Student: A histidine on one of the target's helices sits in the midst of this interface. The target is a RusA-like Holliday junction resolvase from Phyllobacteriaceae, and the binder is a nanobody.

The target sequence is MTTVRIDLPFPPSVHGLYRGGRWRGDISPEYKAWRDHAGLMLNRQSAPSFDGPVRAFIRFVPPDNRKRDGDNYVKAIFDLLVSHGVIKADDRSILVSHYVEWETDGPPCTVVIQPADDDTWQPIGDAITRVMAAIPMPQRKSA

The starting binder is EVQLVESGGGLVQAGGSLRLSCVASGIISRYSFLAWYRQPPGNERDWVATIYGGDTLYADSVKGRFTVSRDNAKNTLYLQMNSLEPEDTATYYCWDLYRDIWGQGTLVTVSS

The predicted pose of the binder on its target:
């Protein structure tokens, strides 16, 4: 399975997905509208199904300079991918990692999905390992 | 800062037509997700129609009677409403999901 790129409309914030409280489970009209159109876009892009664990990159282009917490915008995306069968689930057994970045120009929401074992992740893993190895554990000076 | 201003509301007889406009004070991105909502007197705000790119979706109650469109050169969203019914009486709002901004609304009253 190769790298897949999916373009979506800019999603609603996690705070705007439900009305009447989380317990009732009613989705907001705003989230429903986004989900329906994003689903059409997924279908037109012929998004494949991944059989196993994945890693995801998400790039946002915001409409303005207002402060935004990227974690607030990923839930709608991952729920959409699961509901359309692009990925099996969004728990850690399937969605091993995700990376969010903000850009200044381009499509409002770009999602890149790869198998978790794709070789393109090796340089990132190596960099993390080097950082972890370079941070010594604190040692007490009593001895 | 971008603001949305609706216009074109008014009193119209059942069976009539009306065209609403929503003008943005700045450039509407081609990536803007634009919608019309309406709030009947004493009721919750209901979804009417959305437009994103070349795709449009409509509430079942307005399919075949209402048409949403946009003119990017004029930064304007339109709602053409035909075959109006008294049940279409509401304050109509435009919404830009990308910017998460709402207009102030325009009142449509359909008399029997």

How do they meet?

Tutor: Structures and binding changes here are all computed by a model, and none is measured. Numbering is sequential along each chain, with no antibody scheme. That histidine is His37, and the binder's Phe33, Thr50, Tyr52 and Leu57 gather around it. Nearby, binder Tyr31 and Tyr98 rest against proline-rich target loops.

Student: Should p.Asp55Glu bind worse than the running best, our starting design?

Tutor: No, it is predicted to bind about the same. Asp55, in CDR2, forms a salt bridge with target Arg44. Glutamate keeps the bridge and adds some packing against that arginine, so either acid seems to serve. The running best keeps aspartate.

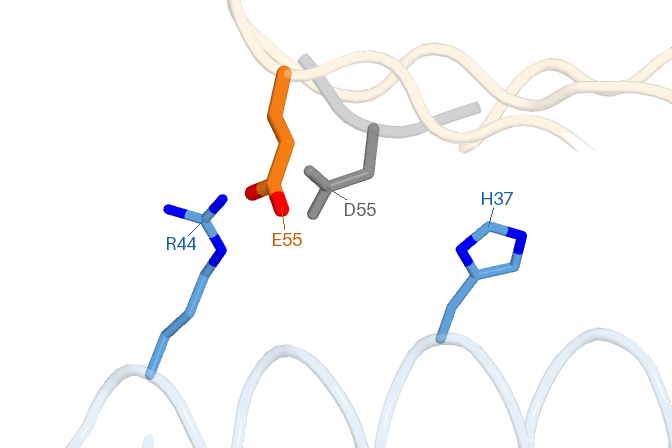
The p.Asp55Glu replacement beside target His37 and Arg44, with the old side chain gray, the new one orange and target residues blue. Dashes in these pictures mark polar contacts in a single prediction; the text counts only contacts that most of the models share.

Student: Does p.Leu57Ser bind better or worse?

Tutor: Worse; predicted binding drops. Leu57, also in CDR2, lies against Asp36, His37 and Leu40 on the target helix. The model cannot place the variant reliably, but a small, polar serine would probably leave that surface uncovered. Leucine stays.

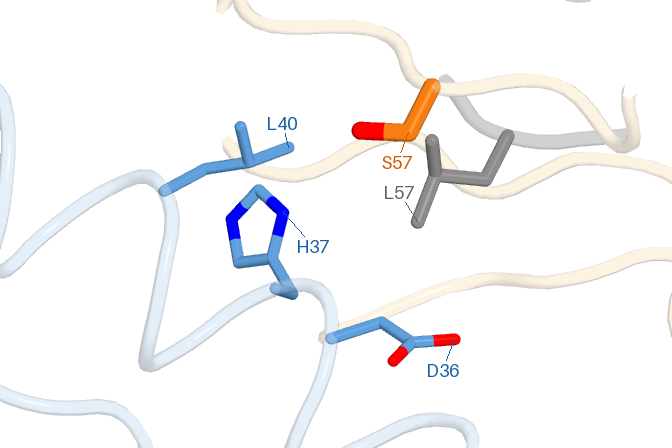
The p.Leu57Ser replacement with target Asp36, His37 and Leu40.

Student: Does p.Leu97Trp + p.Arg99Trp weaken or strengthen binding?

Tutor: It weakens predicted binding greatly. In CDR3, Leu97 touches target Trp34, and the backbone of Arg99 hydrogen-bonds to target Arg66. The variant has no trustworthy pose. The bulky rings may crowd the loop, but neither can be blamed individually, and both are dropped.

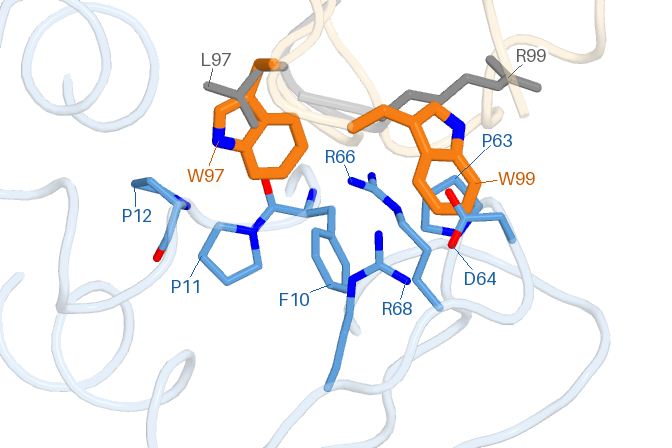
The p.Leu97Trp + p.Arg99Trp variant laid onto the earlier design's pose, near target Phe10, Pro12, Pro63 and Arg66.

Student: Which direction does binding move with p.Gly53Leu?

Tutor: Upward in the prediction, making this the running best. Neither residue at this CDR2 position holds a steady contact with the target. Elsewhere, binder Tyr37 gains packing and a hydrogen bond to the backbone of target Glu30, and binder Glu44 meets target Arg19. Binder Tyr31 and Thr50 lose some packing. Leucine might restrain the loop, but the contacts give no direct explanation.

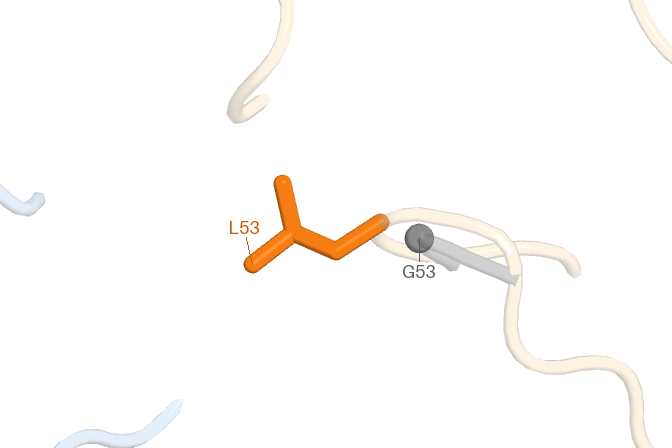
The p.Gly53Leu replacement, with no target residue close enough to draw.

Student: Might p.Tyr52Ala be expected to bind more poorly?

Tutor: Yes, far poorer binding is expected. Tyr52 in CDR2 spans target Pro9, His37 and Met41, a largely nonpolar patch where loop meets helix. The variant's pose is uncertain, though alanine's methyl group is presumably too small to cover that patch. Tyrosine remains.

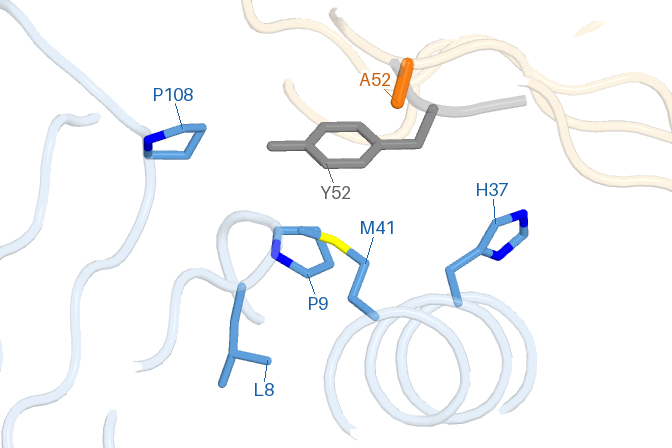
The p.Tyr52Ala replacement among target Pro9, His37 and Met41.

Student: What's the verdict on p.Phe33Leu + p.Leu97Asn?

Tutor: Very favourable: predicted binding improves greatly, and both replacements enter the running best. In CDR1, Phe33 contacts target Pro9, Ala33, Trp34 and His37, while the smaller leucine keeps Pro9 and His37. At binder position 97, packing against target Pro12 and Trp34 gives way to a hydrogen bond with the backbone of target Phe10. An amide suits an exposed backbone group, and leucine may fit more easily than a ring, but this step cannot divide the credit.

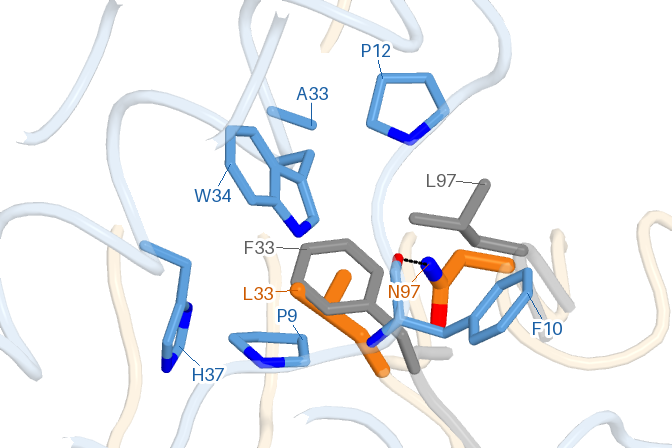
The p.Phe33Leu + p.Leu97Asn replacements with target Pro9, Phe10, Pro12, Ala33, Trp34 and His37.

Student: Should p.Tyr98Leu bind worse than this running best?

Tutor: Yes, the model expects it to. Tyr98 in CDR3 nestles among target Phe10, Val61, Pro62, Pro63 and Pro108, and hydrogen-bonds to the Val61 backbone. Leucine reaches only Phe10 and Pro63, and its side chain cannot make that bond. Being hydrophobic is apparently not enough, so tyrosine stays.

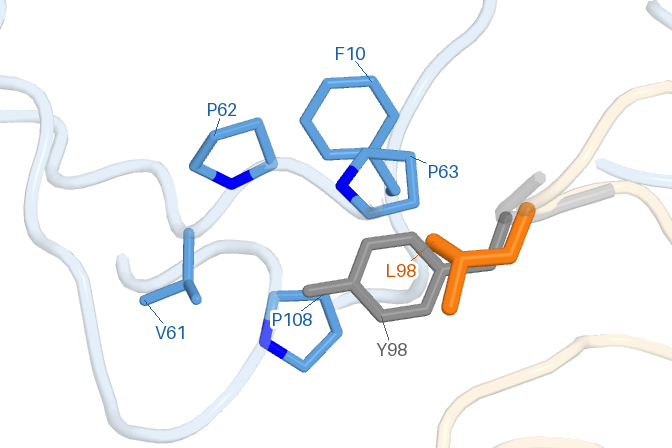
The p.Tyr98Leu replacement amid target Phe10, Val61, Pro62, Pro63 and Pro108.

Student: Is p.Leu57Tyr better or worse?

Tutor: Much worse, by prediction. Leucine's contacts with target Asp36 and His37 vanish as tyrosine instead leans on target Arg44 and hydrogen-bonds to it. Binder Tyr37 also loses its hold on target Pro29, amid other shifts along the helix. With serine failing too, this spot seems to suit a medium-sized nonpolar side chain, and Leu57 is retained.

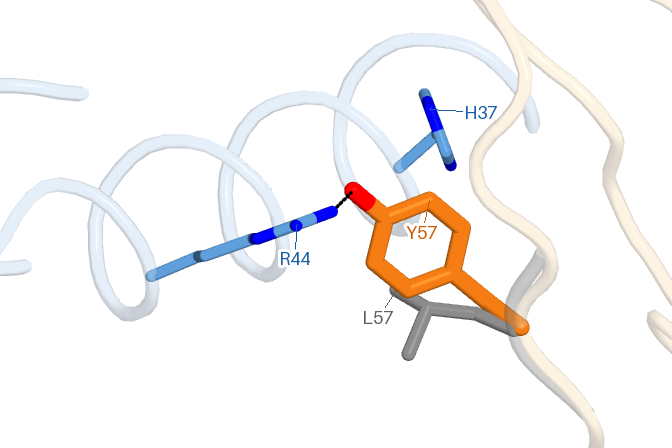
The p.Leu57Tyr replacement near target His37 and Arg44, with the old binder laid onto the new pose.

Student: Does p.Tyr31Thr strengthen binding or weaken it?

Tutor: It sharply weakens computed binding. Tyr31 in CDR1 lies along target Gly106, Pro107 and Pro108, whereas threonine touches only Pro108. Aromatic faces stack well on prolines, and a short, branched side chain probably cannot replace that surface. We keep tyrosine.

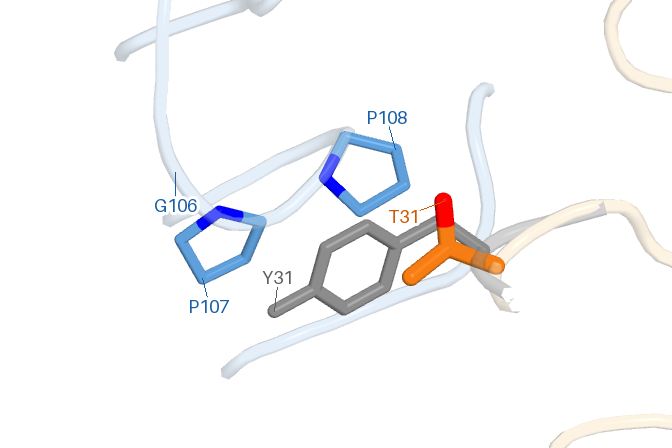
The p.Tyr31Thr replacement against target Gly106, Pro107 and Pro108.

Student: Which way does binding go with p.Tyr98Thr?

Tutor: Downward, in the model. Of tyrosine's partners on the target, threonine keeps only Pro63, and the hydrogen bond to Val61 disappears. Threonine has a hydroxyl too, but evidently lacks the reach to use it there. The running best is unchanged.

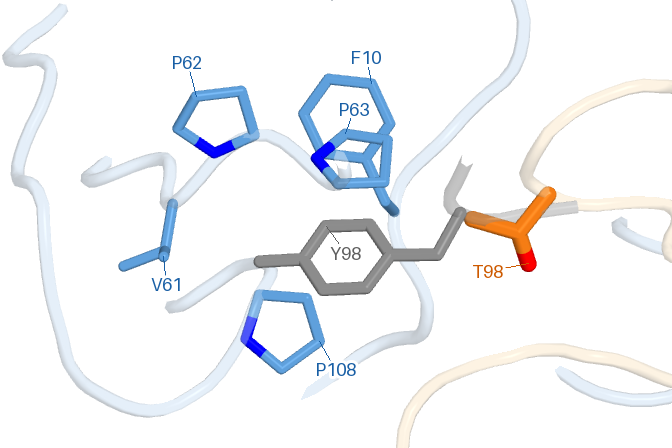
The p.Tyr98Thr replacement with target Phe10, Val61, Pro62, Pro63 and Pro108.

Student: Might p.Asp55Glu + p.Tyr98Lys bind more poorly?

Tutor: Yes, much poorer binding is expected, and neither is kept. Asp55 pairs with target Arg44 and Tyr98 fills the pocket beside target Val61, but the variant's contacts cannot be assigned with confidence. Glutamate alone is neutral in the starting design, which casts suspicion on lysine, a charge in a mostly nonpolar pocket. Lysine is not tested alone, however.

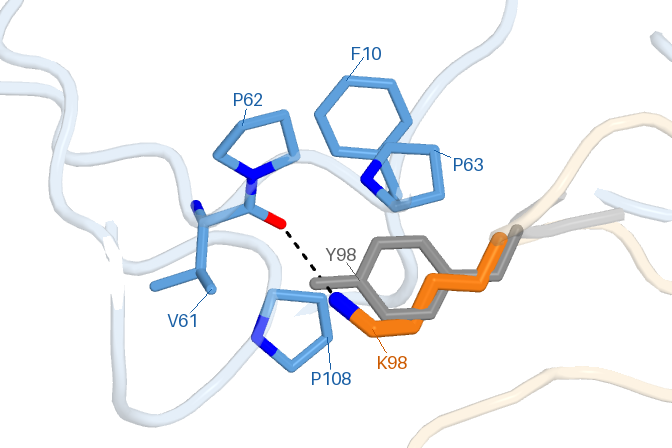
The p.Tyr98Lys replacement with target Phe10, Val61, Pro62, Pro63 and Pro108.

Student: And the verdict on p.Trp95His?

Tutor: Favourable: modelled binding improves, and histidine joins the running best. Trp95 in CDR3 presses against target Glu30, which histidine only grazes. Binder Tyr37 gains packing on target Glu30 and Ala33 while losing its hydrogen bond to the Pro29 backbone, and binder Trp47 reaches target Lys32. The smaller ring may let these framework residues settle against the helix.

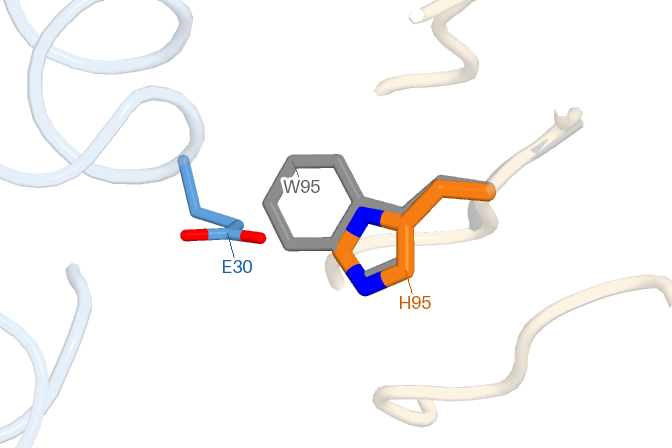
The p.Trp95His replacement beside target Glu30.

Student: Should p.Tyr52Leu bind worse than the new running best?

Tutor: No, the prediction is about level. Leucine keeps target Pro9 and His37 but loses Met41, while binder Asp55 and Leu57 pick up target Leu40. Set beside alanine, this suggests the position needs nonpolar bulk, though not necessarily a ring. With no clear gain, Tyr52 stays.

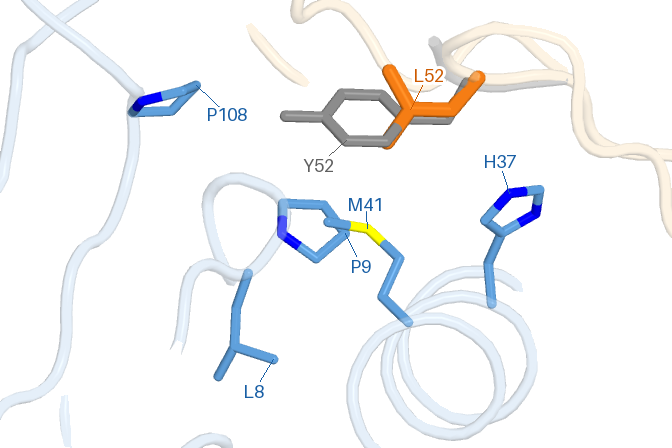
The p.Tyr52Leu replacement among target Pro9, His37 and Met41.

Student: Does p.Arg99Lys bind better or worse?

Tutor: Neither; computed binding is about the same. By now Arg99 merely brushes target Pro63 and Arg66, and so does lysine. Exchanging long, positive side chains at the rim probably disturbs little. Arginine remains.

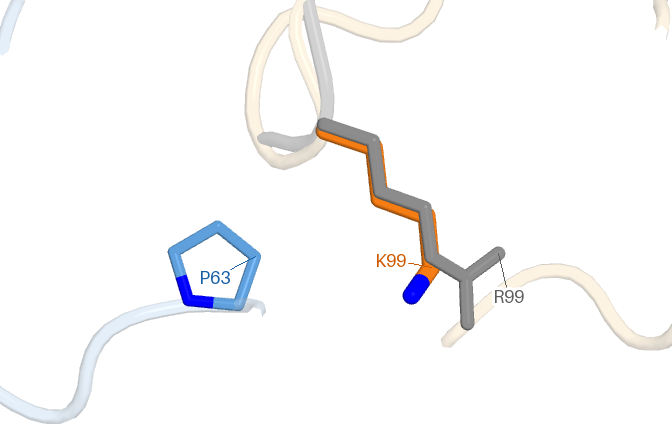
The p.Arg99Lys replacement near target Pro63.

Student: Does p.Tyr31Glu + p.Arg99Gly weaken or strengthen binding?

Tutor: The model has it weakening greatly, so both are discarded. Neither new residue keeps a steady target contact, and the stacking on target Pro107 and Pro108 is gone. The pose shifts, with binder Leu33 leaving target Pro9 and Trp34 for Met41. Losing Tyr31 is a plausible cause, given the threonine result, but glycine could also loosen CDR3.

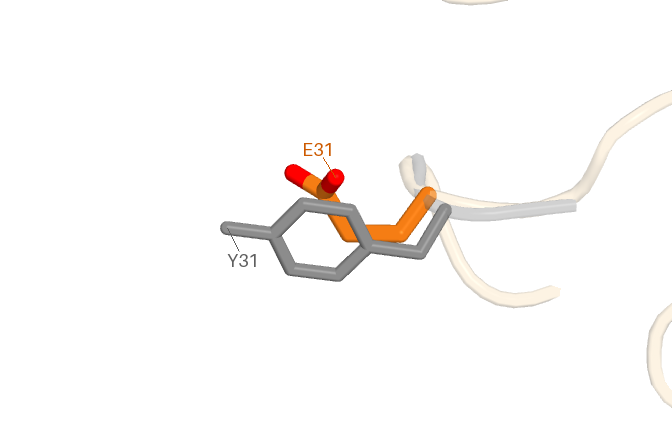
The p.Tyr31Glu replacement, with the old binder laid onto the new pose and no target residue close enough to draw.

Student: Where does binding move with p.Tyr31Val + p.Tyr98Arg?

Tutor: Steeply downward, as predicted, and neither is carried forward. Together they remove the rings that rest on the target's Gly106 to Pro108 loop and in the pocket by Val61. No dependable pose emerges. Each position also suffers when its tyrosine alone is replaced by something smaller, so both may contribute.

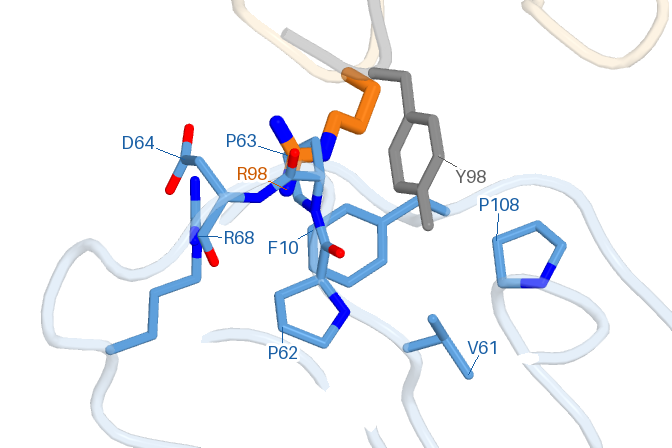
The p.Tyr98Arg replacement near target Phe10, Val61, Pro62, Pro63 and Pro108, with the variant laid onto the earlier design's pose.

Student: Might p.Tyr98Trp be expected to bind more poorly?

Tutor: No, predicted binding is similar. Tryptophan preserves tyrosine's packing on target Phe10, Val61, Pro62, Pro63 and Pro108, along with a hydrogen bond to the Val61 backbone. Both offer a broad ring with a hydrogen-bond donor, which seems to be what the pocket rewards. The running best keeps tyrosine.

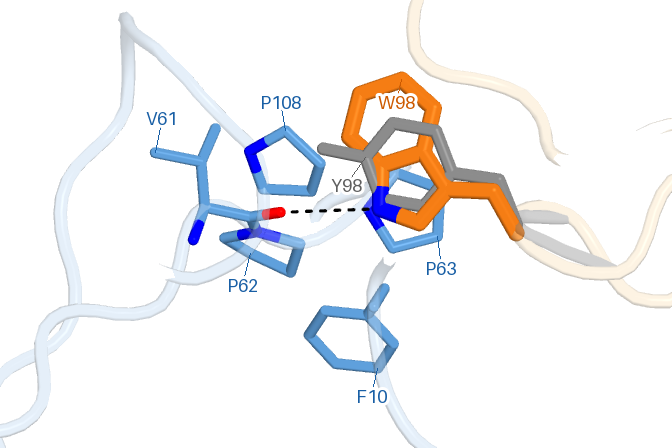
The p.Tyr98Trp replacement amid target Phe10, Val61, Pro62, Pro63 and Pro108.

Student: Which design comes out best overall?

Tutor: The one carrying p.Phe33Leu + p.Gly53Leu + p.Trp95His + p.Leu97Asn. It is predicted to bind far better than the start, with a confidently modelled interface.

Its sequence is EVQLVESGGGLVQAGGSLRLSCVASGIISRYSLLAWYRQPPGNERDWVATIYLGDTLYADSVKGRFTVSRDNAKNTLYLQMNSLEPEDTATYYCHDNYRDIWGQGTLVTVSS

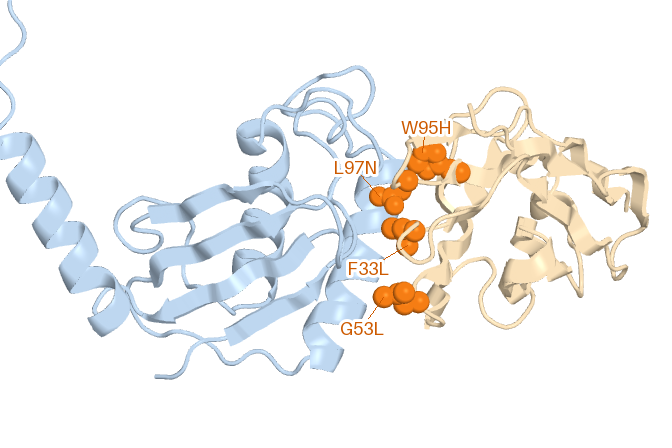
The whole final complex, with the target pale blue, the binder pale orange and side chains that differ from the start as orange spheres.

Student: So what does this target want from a binder?

Tutor: The predictions favor aromatic rings against its proline-rich loops: tyrosine at binder position 31, on target Pro107 and Pro108, and tyrosine or tryptophan at 98, bonded to the target's Val61 backbone. Around target His37, they favor well-sized nonpolar side chains, with leucine at binder 57 and tyrosine or leucine at 52. Binder Leu33 and Asn97 are favored as a pair, the asparagine reaching the target's Phe10 backbone. Histidine beats tryptophan at 95, and leucine beats glycine at 53, though its role is unclear.

Either acid at binder 55 can meet target Arg44, and position 99 accepts arginine or lysine. The modelled framework helps too, with binder Glu44, Arg45 and Asp46 engaging target Arg19, and binder Tyr37 and Trp47 lying along the helix.

The predictions argue against shrinking 31 or 52 to a short side chain, giving up the ring at 98, putting serine or tyrosine at 57, or placing tryptophans at both 97 and 99. Charges at 31 and 98 also look unpromising, although they appear only alongside other replacements.